# Mutating an antibody against a spore coat protein

The starting design is an antibody Fv, a pair of heavy and light variable domains, modelled against the helices of a spore coat protein from a Syntrophomonadaceae bacterium. Every structure and binding outcome here is a prediction, untested by experiment.

Target sequence: MRKLSQNEVLALNSLLRMEVNGLAISKAVVRAVGDDKLKEMTEAGISTTESRIQGMQQFLAENQIVSGGIQ

Starting design: VH: EVQLVESGGGLVKPGGSLRLSCAASGFTISYYNMHWVRQTPEKRLEWVATIFAPEGNTYFPDSVKGRFTISRDNAKNSLYLQMNSLRAEDTAVYYCARQPSAYDDDYGFALGVWGQGTTVTVSS VL: DIVMTQTPLSLSVTPGQPASISCKSSQRLVLVDGKNQLNWYLQKPGQSPQLLIYYASNRVSGVPDRFSGSGSGTDFTLKISRVEAEDVGVYYCMQSLTLSPTFGGGTKVEIK

In silico complex, binder last:
């Protein structure tokens, strides 16, 4: 495992905030959507965003374990 | 209304193969991240596979990576777990599970819907 | 992987008395929105696991209010204020923060 630079940590946190905020907006929007096709597209987008958030958290967890422990 | 039903479990010898099925009803499986979780005889719960919507990227723990494959058939609204090179330690009850959608209560990344499980026994 | 440590392994509780279950994670489970990705499940005898608590403290609709989840960061607790016969089973915590979700070892709750 490698240590992330300060800039890399800031960039990852910024991306996480954007993805999490976008997810909240998408969830609110999908409840207002009436068209079945647009609903399907929005739900697929939500799932993709969820996988990206968990993927970034996995990457952070892998680096935080190394960075936070005795290295 | 939302339901997951697993099938395909059974007795198999070490080194053998088994394919588990999970039939989904009440929702469209391709829009959800889907998982397989197993419960060992010691009652430990272990995640074993994930397939993400919509592109179908898959993830596995090291314990099964290279031996298990997860897939779905959108036309049949079904999820599959192909298990190869089975070992005694793969003996478990296998559950399929679904992450929530925005149309359900917002349970975050929790596993809100579980099937009833199908038993896999790997022994000589 | 994030290690989830659950204590005790079992509880034998007189009906109507409280129960408390601890779950500790090897890393913080908070997402940048402030929500802890910690979930509690109950597996009643002969049944599949069912979700009780999400975001560490939010009850699933239909779960009695005698169940309460608390904690943040790495230390989490599930409390049952008055244990009833239907609460018998094995309780599991789970982190769902990462691509590799992990479970605690389980706490068996029995009525004595």
């Amino acid at each position: 495992m490698r240590k992330l630079s300060q800039n890399e940590v800031l960039a990852l946190n910024s991306l996480l905030r954007m993805e999490v905020n976008g997810l909240a907006i998408s969830k609110a929007v999908v409840r207002a959507v009436g068209d079945d096709k647009l609903k399907e597209m929005t739900e697929a987008g939500i799932s993709t965003t969820e996988s990206r958030i968990q993927g970034m958290q996995q990457f952070l967890a892998e680096n935080q374990i190394v960075s936070g422990g005795i290295q | 209304e939302v339901q997951l039903v697993e099938s395909g479990g059974g007795l198999v010898k070490p080194g053998g193969s088994l394919r588990l099925s999970c039939a989904a009803s009440g929702f469209t499986i391709s829009y959800y991240n889907m998982h397989w979780v197993r419960q060992t005889p010691e009652k430990r719960l272990e995640w074993v596979a994930t397939i993400f919507a919509p592109e179908g990227n898959t993830y596995f723990p090291d314990s099964v990576k290279g031996r298990f494959t997860i897939s779905r058939d959108n036309a049949k609204n079904s999820l599959y777990l192909q298990m190869n090179s089975l070992r005694a330690e793969d003996t478990a009850v296998y559950y399929c599970a679904r992450q929530p959608s925005a149309y359900d209560d917002d349970y975050g990344f929790a596993l809100g819907v579980w099937g009833q499980g199908t038993t896999v026994t790997v022994s000589s | 992987d994030i290690v989830m440590t659950q204590t005790p392994l079992s509880l034998s509780v007189t009906p109507g008395q409280p129960a408390s279950i601890s779950c500790k994670s090897s890393q913080r489970l908070v997402l940048v929105d402030g929500k802890n990705q910690l979930n509690w499940y109950l597996q009643k005898p002969g049944q599949s696991p069912q979700l009780l608590i999400y975001y560490a403290s939010n009850r699933v609709s239909g779960v009695p209010d005698r169940f309460s989840g608390s904690g943040s960061g790495t230390d989490f607790t599930l409390k049952i204020s008055r244990v009833e016969a239907e609460d018998v089973g094995v309780y599991y915590c789970m982190q769902s923060l990462t691509l590799s979700p992990t479970f605690g070892g389980g706490t068996k709750v029995e009525i004595k």

Numbering runs sequentially along each chain and follows no antibody scheme. In CDR-H3, heavy Y103 rests against target V30 and K39, heavy D106 forms a salt bridge with target K27, and heavy F109 lies on target E50, I53 and Q54. CDR-L1 covers a patch around target V20, while CDR-L3 hydrogen bonds to target Q54 and Q58.

Each variant is built from and compared with the best design so far, called the incumbent.

## Light S100E

What happens when this CDR-L3 serine becomes glutamate?

Result: Computed binding goes up, and the variant becomes the incumbent. The backbone hydrogen bond to target Q58 survives, and the longer residue now also packs against Q58. Elsewhere, heavy N33 gains a hydrogen bond to target E50. These additions may outweigh the cost of placing a negative charge near target E62.

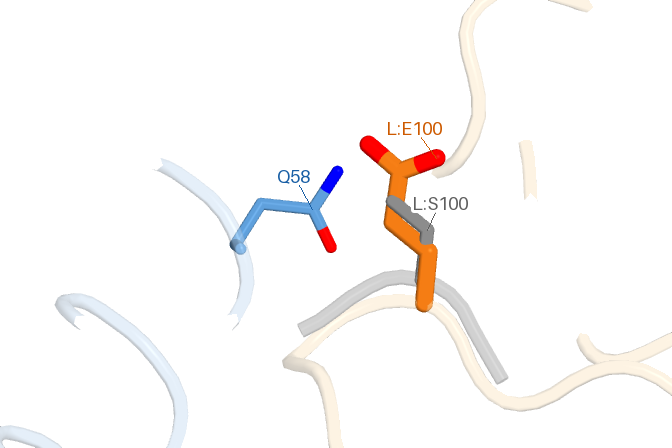
Light S100E beside target Q58, with the old side chain gray, the new one orange and the target blue. Throughout, dashed lines are the polar contacts of just the one model drawn; the discussion ignores those that don't recur across predictions.

## Light Q27T

How does a shorter polar residue fare here in CDR-L1?

Result: Computed binding goes down, so glutamine stays. Light Q27 leans on target A61 and hydrogen bonds to its backbone. Threonine makes no lasting contact, probably because it lacks the reach.

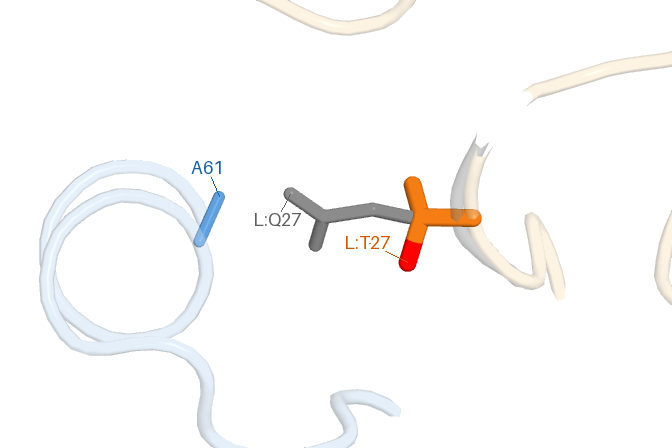
Light Q27T with target A61.

## Light L99F

What does an aromatic ring do in place of this CDR-L3 leucine?

Result: The mutation is kept, as computed binding goes up. Phenylalanine covers the same target Q54, G55 and Q58, without leucine's backbone hydrogen bond to Q58.

The heavy chain's contacts also shift. Heavy N33 switches its hydrogen bond from target E50 to the backbone of target S47, heavy Q99 bonds to target Q54, and heavy P100 meets target E50, while heavy A102 lets go of target K27 and R31. The gain may owe as much to this resettling as to the ring.

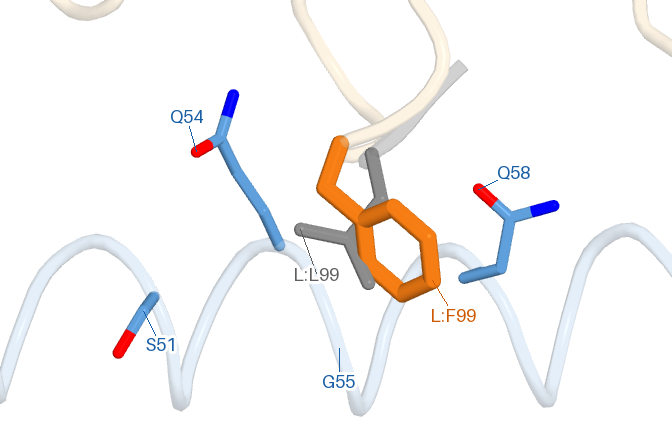
Light L99F among target S51, Q54, G55 and Q58.

## Light Q27F

What if light Q27 becomes large and nonpolar?

Result: Computed binding holds about level, and the incumbent stays. Phenylalanine gives up the hydrogen bond to target A61 but lies against target A61, Q64 and I65. Light E100 also loses its backbone bond to target Q58. Broader packing seems to offset the missing bonds.

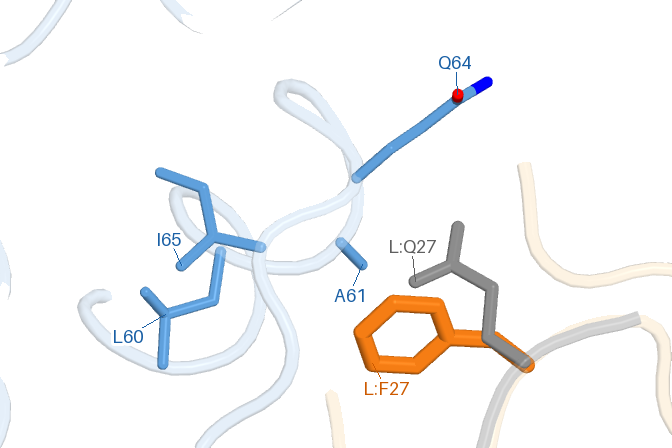
Light Q27F near target L60, A61, Q64 and I65.

## Light V30H

How does histidine compare with valine at the edge of the interface?

Result: It sends computed binding down and is dropped. Either residue only grazes target S67, but neighbouring light L31 loses its packing against target V20, which suggests an indirect effect through the loop.

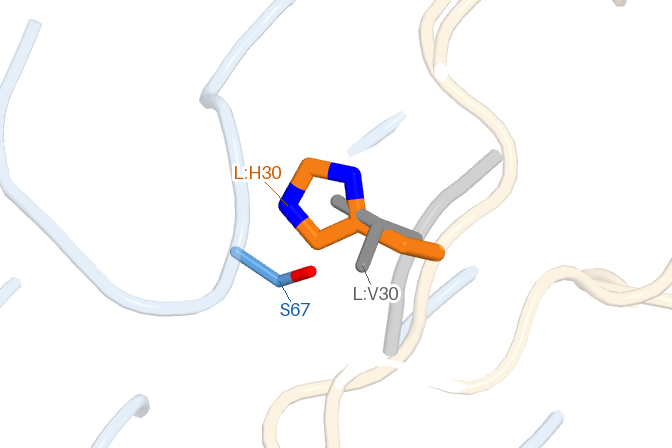
Light V30H next to target S67.

## Heavy N33F

What follows when phenylalanine replaces this CDR-H1 asparagine?

Result: Computed binding goes down sharply, and asparagine remains. Heavy N33 sits against target S47 and hydrogen bonds to its backbone. The variant cannot be placed reliably on the target, so its contacts are unknown. A bulky ring with no side-chain hydrogen bonding plausibly fits this polar spot poorly.

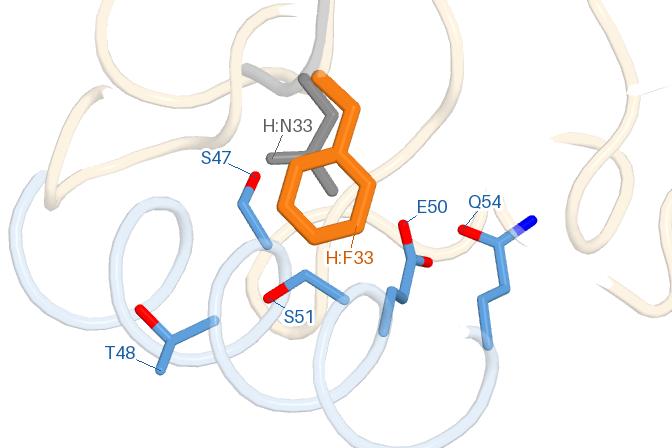
Heavy N33F laid onto the earlier design's pose, with target S47, T48, E50, S51 and Q54.

## Heavy Q99R

What does a positive charge do at this CDR-H3 position?

Result: Computed binding goes up, making this the new incumbent. Glutamine hydrogen bonds to target E50 and Q54. Arginine instead forms salt bridges with target E43 and E50, packs against target I46, and hydrogen bonds to target S47 and the E43 backbone. Its long, positively charged side chain appears well matched to this acidic stretch of helix.

Nearby, heavy N33 gains a hydrogen bond to target S51, and the heavy Y103 backbone gains one to target E43. Packing is lost between heavy N33 and target S47, and between heavy P100 and target E50.

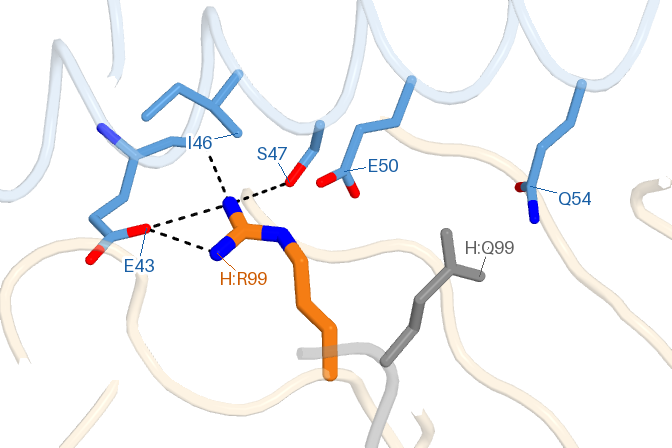
Heavy Q99R with target E43, I46, S47, E50 and Q54.

## Heavy Y103W

Does ring size matter here in CDR-H3?

Result: Computed binding barely moves, so tyrosine stays. Tryptophan keeps the packing against target V30 and K39, loses target R31, and trades a backbone hydrogen bond to target E43 for packing. The exchange looks roughly even.

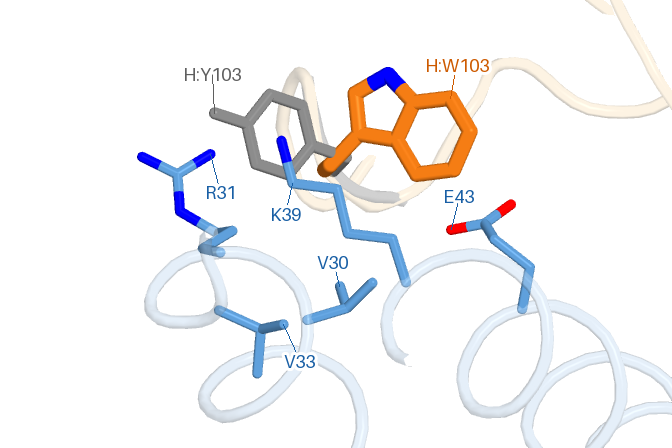
Heavy Y103W among target V30, R31, V33, K39 and E43.

## Heavy T28Y

What comes of putting tyrosine on the fringe of CDR-H1?

Result: There is no real change in computed binding, and the incumbent stands. Threonine only brushes target E40, and tyrosine finds no stable partner.

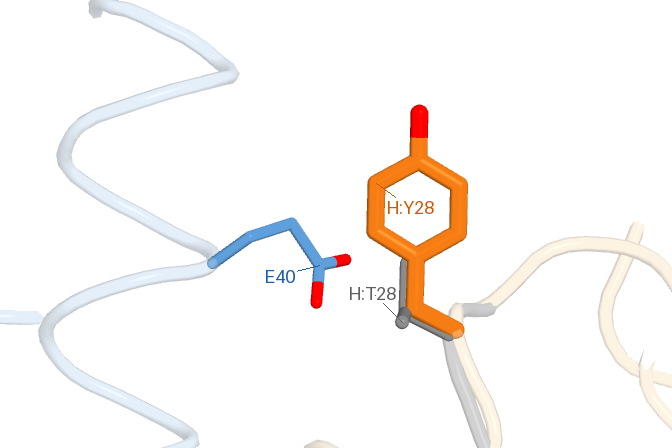
Heavy T28Y with target E40.

## Light V30R

How does arginine fare in place of light V30?

Result: Computed binding is about the same, and valine stays. The arginine backbone hydrogen bonds to target S67, and light V32 picks up target G68. These extra contacts near the target's tail apparently count for little.

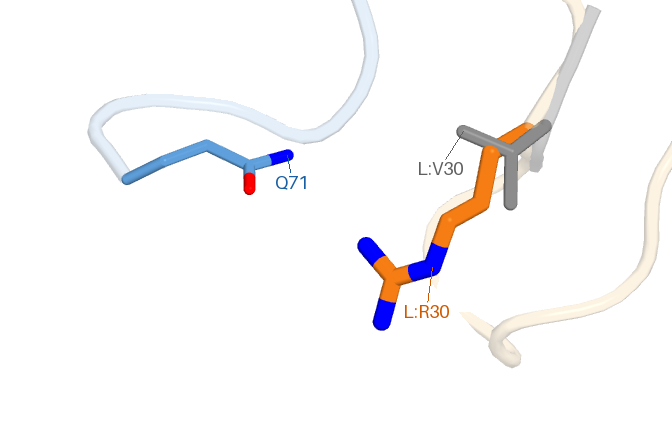
Light V30R with target Q71.

## Heavy A102G

What happens when this CDR-H3 alanine loses its methyl group?

Result: Computed binding goes down, so alanine is retained. Glycine keeps the backbone hydrogen bond to target E43 and adds one to target R31, but heavy Y103 comes away from target K39. A more flexible loop may support that tyrosine less well.

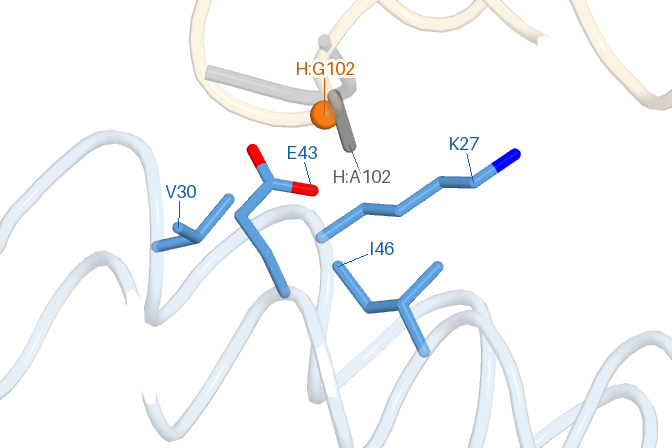
Heavy A102G near target K27, V30, E43 and I46.

## Light V32I

Does a slightly larger hydrophobic residue make a difference in CDR-L1?

Result: Computed binding stays roughly flat, leaving the incumbent in place. Isoleucine covers target L16, R17 and V20 as valine does, and also reaches target G68 with no evident benefit.

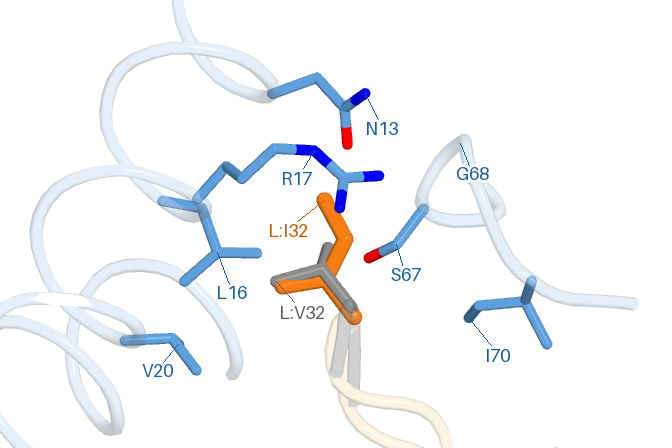
Light V32I with target residues including L16, R17, V20 and G68.

## Light E100Y

What if tyrosine takes the place of light E100?

Result: Little changes in computed binding, and glutamate stays. Tyrosine preserves both the packing and the backbone hydrogen bond at target Q58. It also removes the like charge near target E62, so that repulsion seems minor.

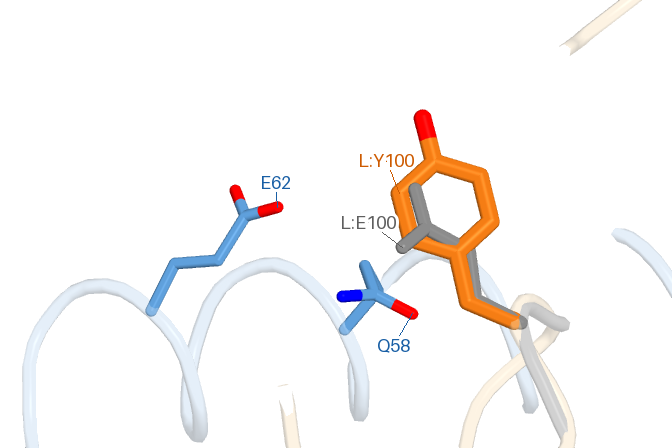
Light E100Y beside target Q58 and E62.

## Light V32N

How does a polar side chain of similar size compare with light V32?

Result: Computed binding goes down, and the variant is set aside. Asparagine packs against target R17 and makes a backbone hydrogen bond to it, but loses target L16 and V20. Light I2 also loses its packing, and light Q27 its hydrogen bond, at target A61. Since isoleucine is tolerated, this patch likely prefers a nonpolar partner.

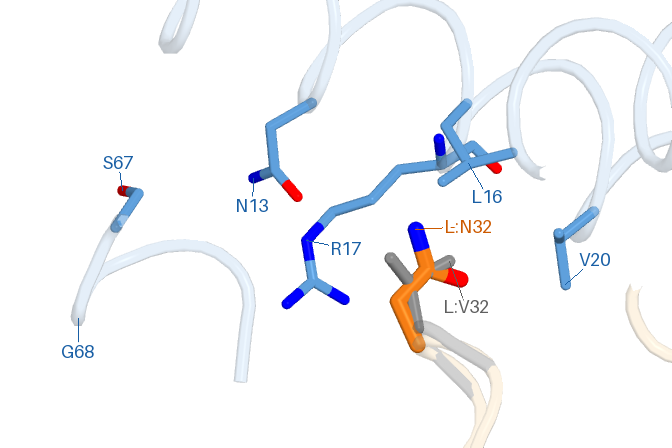
Light V32N with target residues including N13, L16, R17 and V20.

## Light E100S

What does returning to the original serine do?

Result: Computed binding is essentially unchanged, so the incumbent keeps glutamate. Serine still hydrogen bonds to target Q58, though without the packing. Glutamate's earlier advantage does not show in this later background, and the contacts do not say why.

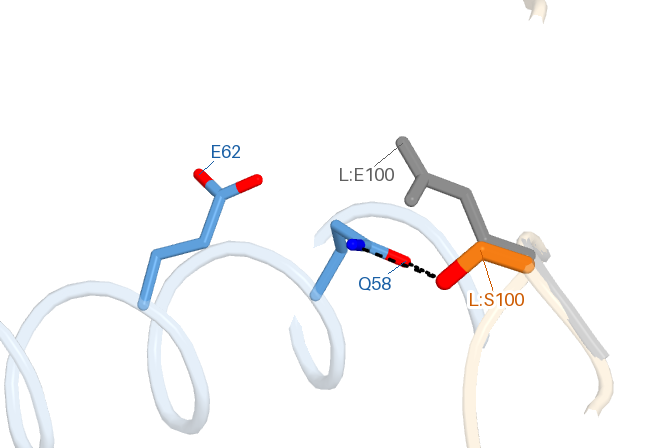
Light E100S beside target Q58 and E62.

## Heavy Y32D

What is the effect of swapping this CDR-H1 tyrosine for aspartate?

Result: The swap takes computed binding down and is not kept. Tyrosine rests on target E43, whereas aspartate merely skims target S47. Heavy R99 loses its hydrogen bond to the target E43 backbone and its packing against target I46, and heavy N33 trades its bond to target S51 for packing against target S47. Both the missing ring and the added negative charge near an acidic surface could contribute.

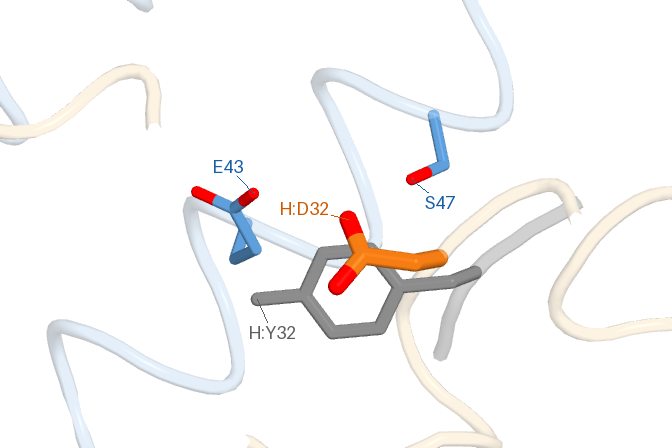
Heavy Y32D with target E43 and S47.

## Light F99S

How does a small serine fare in place of light F99?

Result: Computed binding holds steady, and phenylalanine remains. Serine packs only against target Q54, but its backbone hydrogen bonds to target Q58 and the Q54 backbone. Light T98 loses its backbone bond to target Q54, while heavy N33 gains packing against target S47. The new bonds may make up for the ring.

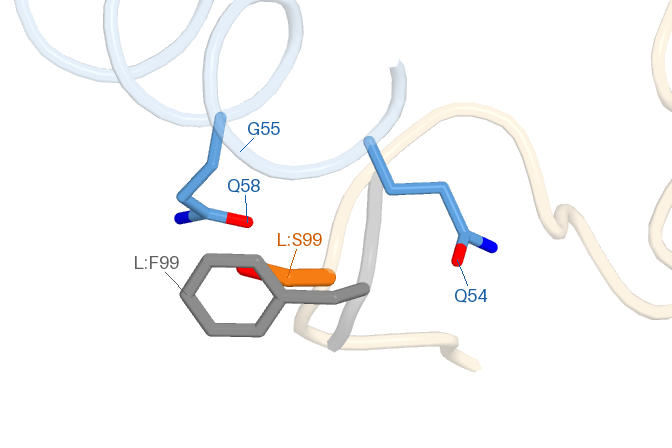
Light F99S with target Q54, G55 and Q58.

## Light S100E + light L99F + heavy Q99R

The best design overall carries these three mutations. Its computed binding is far above that of the start, and its interface is predicted with confidence.

Final design: VH: EVQLVESGGGLVKPGGSLRLSCAASGFTISYYNMHWVRQTPEKRLEWVATIFAPEGNTYFPDSVKGRFTISRDNAKNSLYLQMNSLRAEDTAVYYCARRPSAYDDDYGFALGVWGQGTTVTVSS VL: DIVMTQTPLSLSVTPGQPASISCKSSQRLVLVDGKNQLNWYLQKPGQSPQLLIYYASNRVSGVPDRFSGSGSGTDFTLKISRVEAEDVGVYYCMQSLTFEPTFGGGTKVEIK

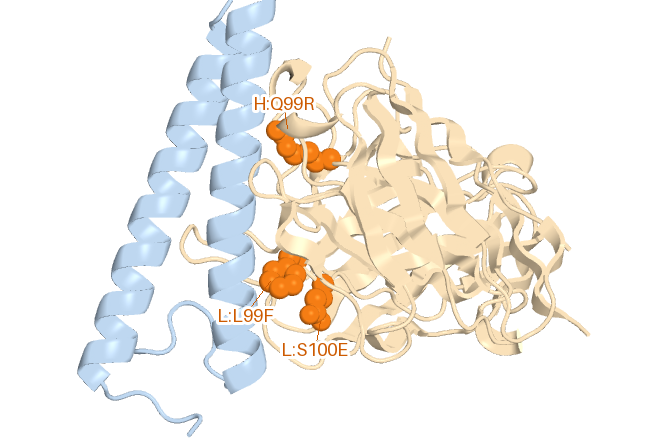
The final complex, with the target pale blue, the binder pale orange and the side chains that differ from the start as orange spheres.

## What this target wants

The predictions favor a long, positive side chain at heavy 99, where arginine bridges target E43 and E50. Around it they favor tyrosine at heavy 32, a compact polar asparagine at heavy 33 and alanine at heavy 102, with tyrosine or tryptophan serving at heavy 103. Heavy D105 and D106 pair with target R31 and K27, and heavy F109 packs broadly, though no variant tests these positions.

On the light chain, the predictions favor valine or isoleucine at 32, against target L16 and V20, and a residue at 27 long enough to reach target A61. Light 99 and 100 hold the region around target Q54 and Q58, but in the final background they accept quite different side chains, perhaps because the backbone does much of the work.

The changes to avoid are a bulky ring at heavy 33 above all, then aspartate at heavy 32, glycine at heavy 102, threonine at light 27, histidine at light 30 and asparagine at light 32. Extra contacts at the rim, around target S67 and G68, bring no predicted gain.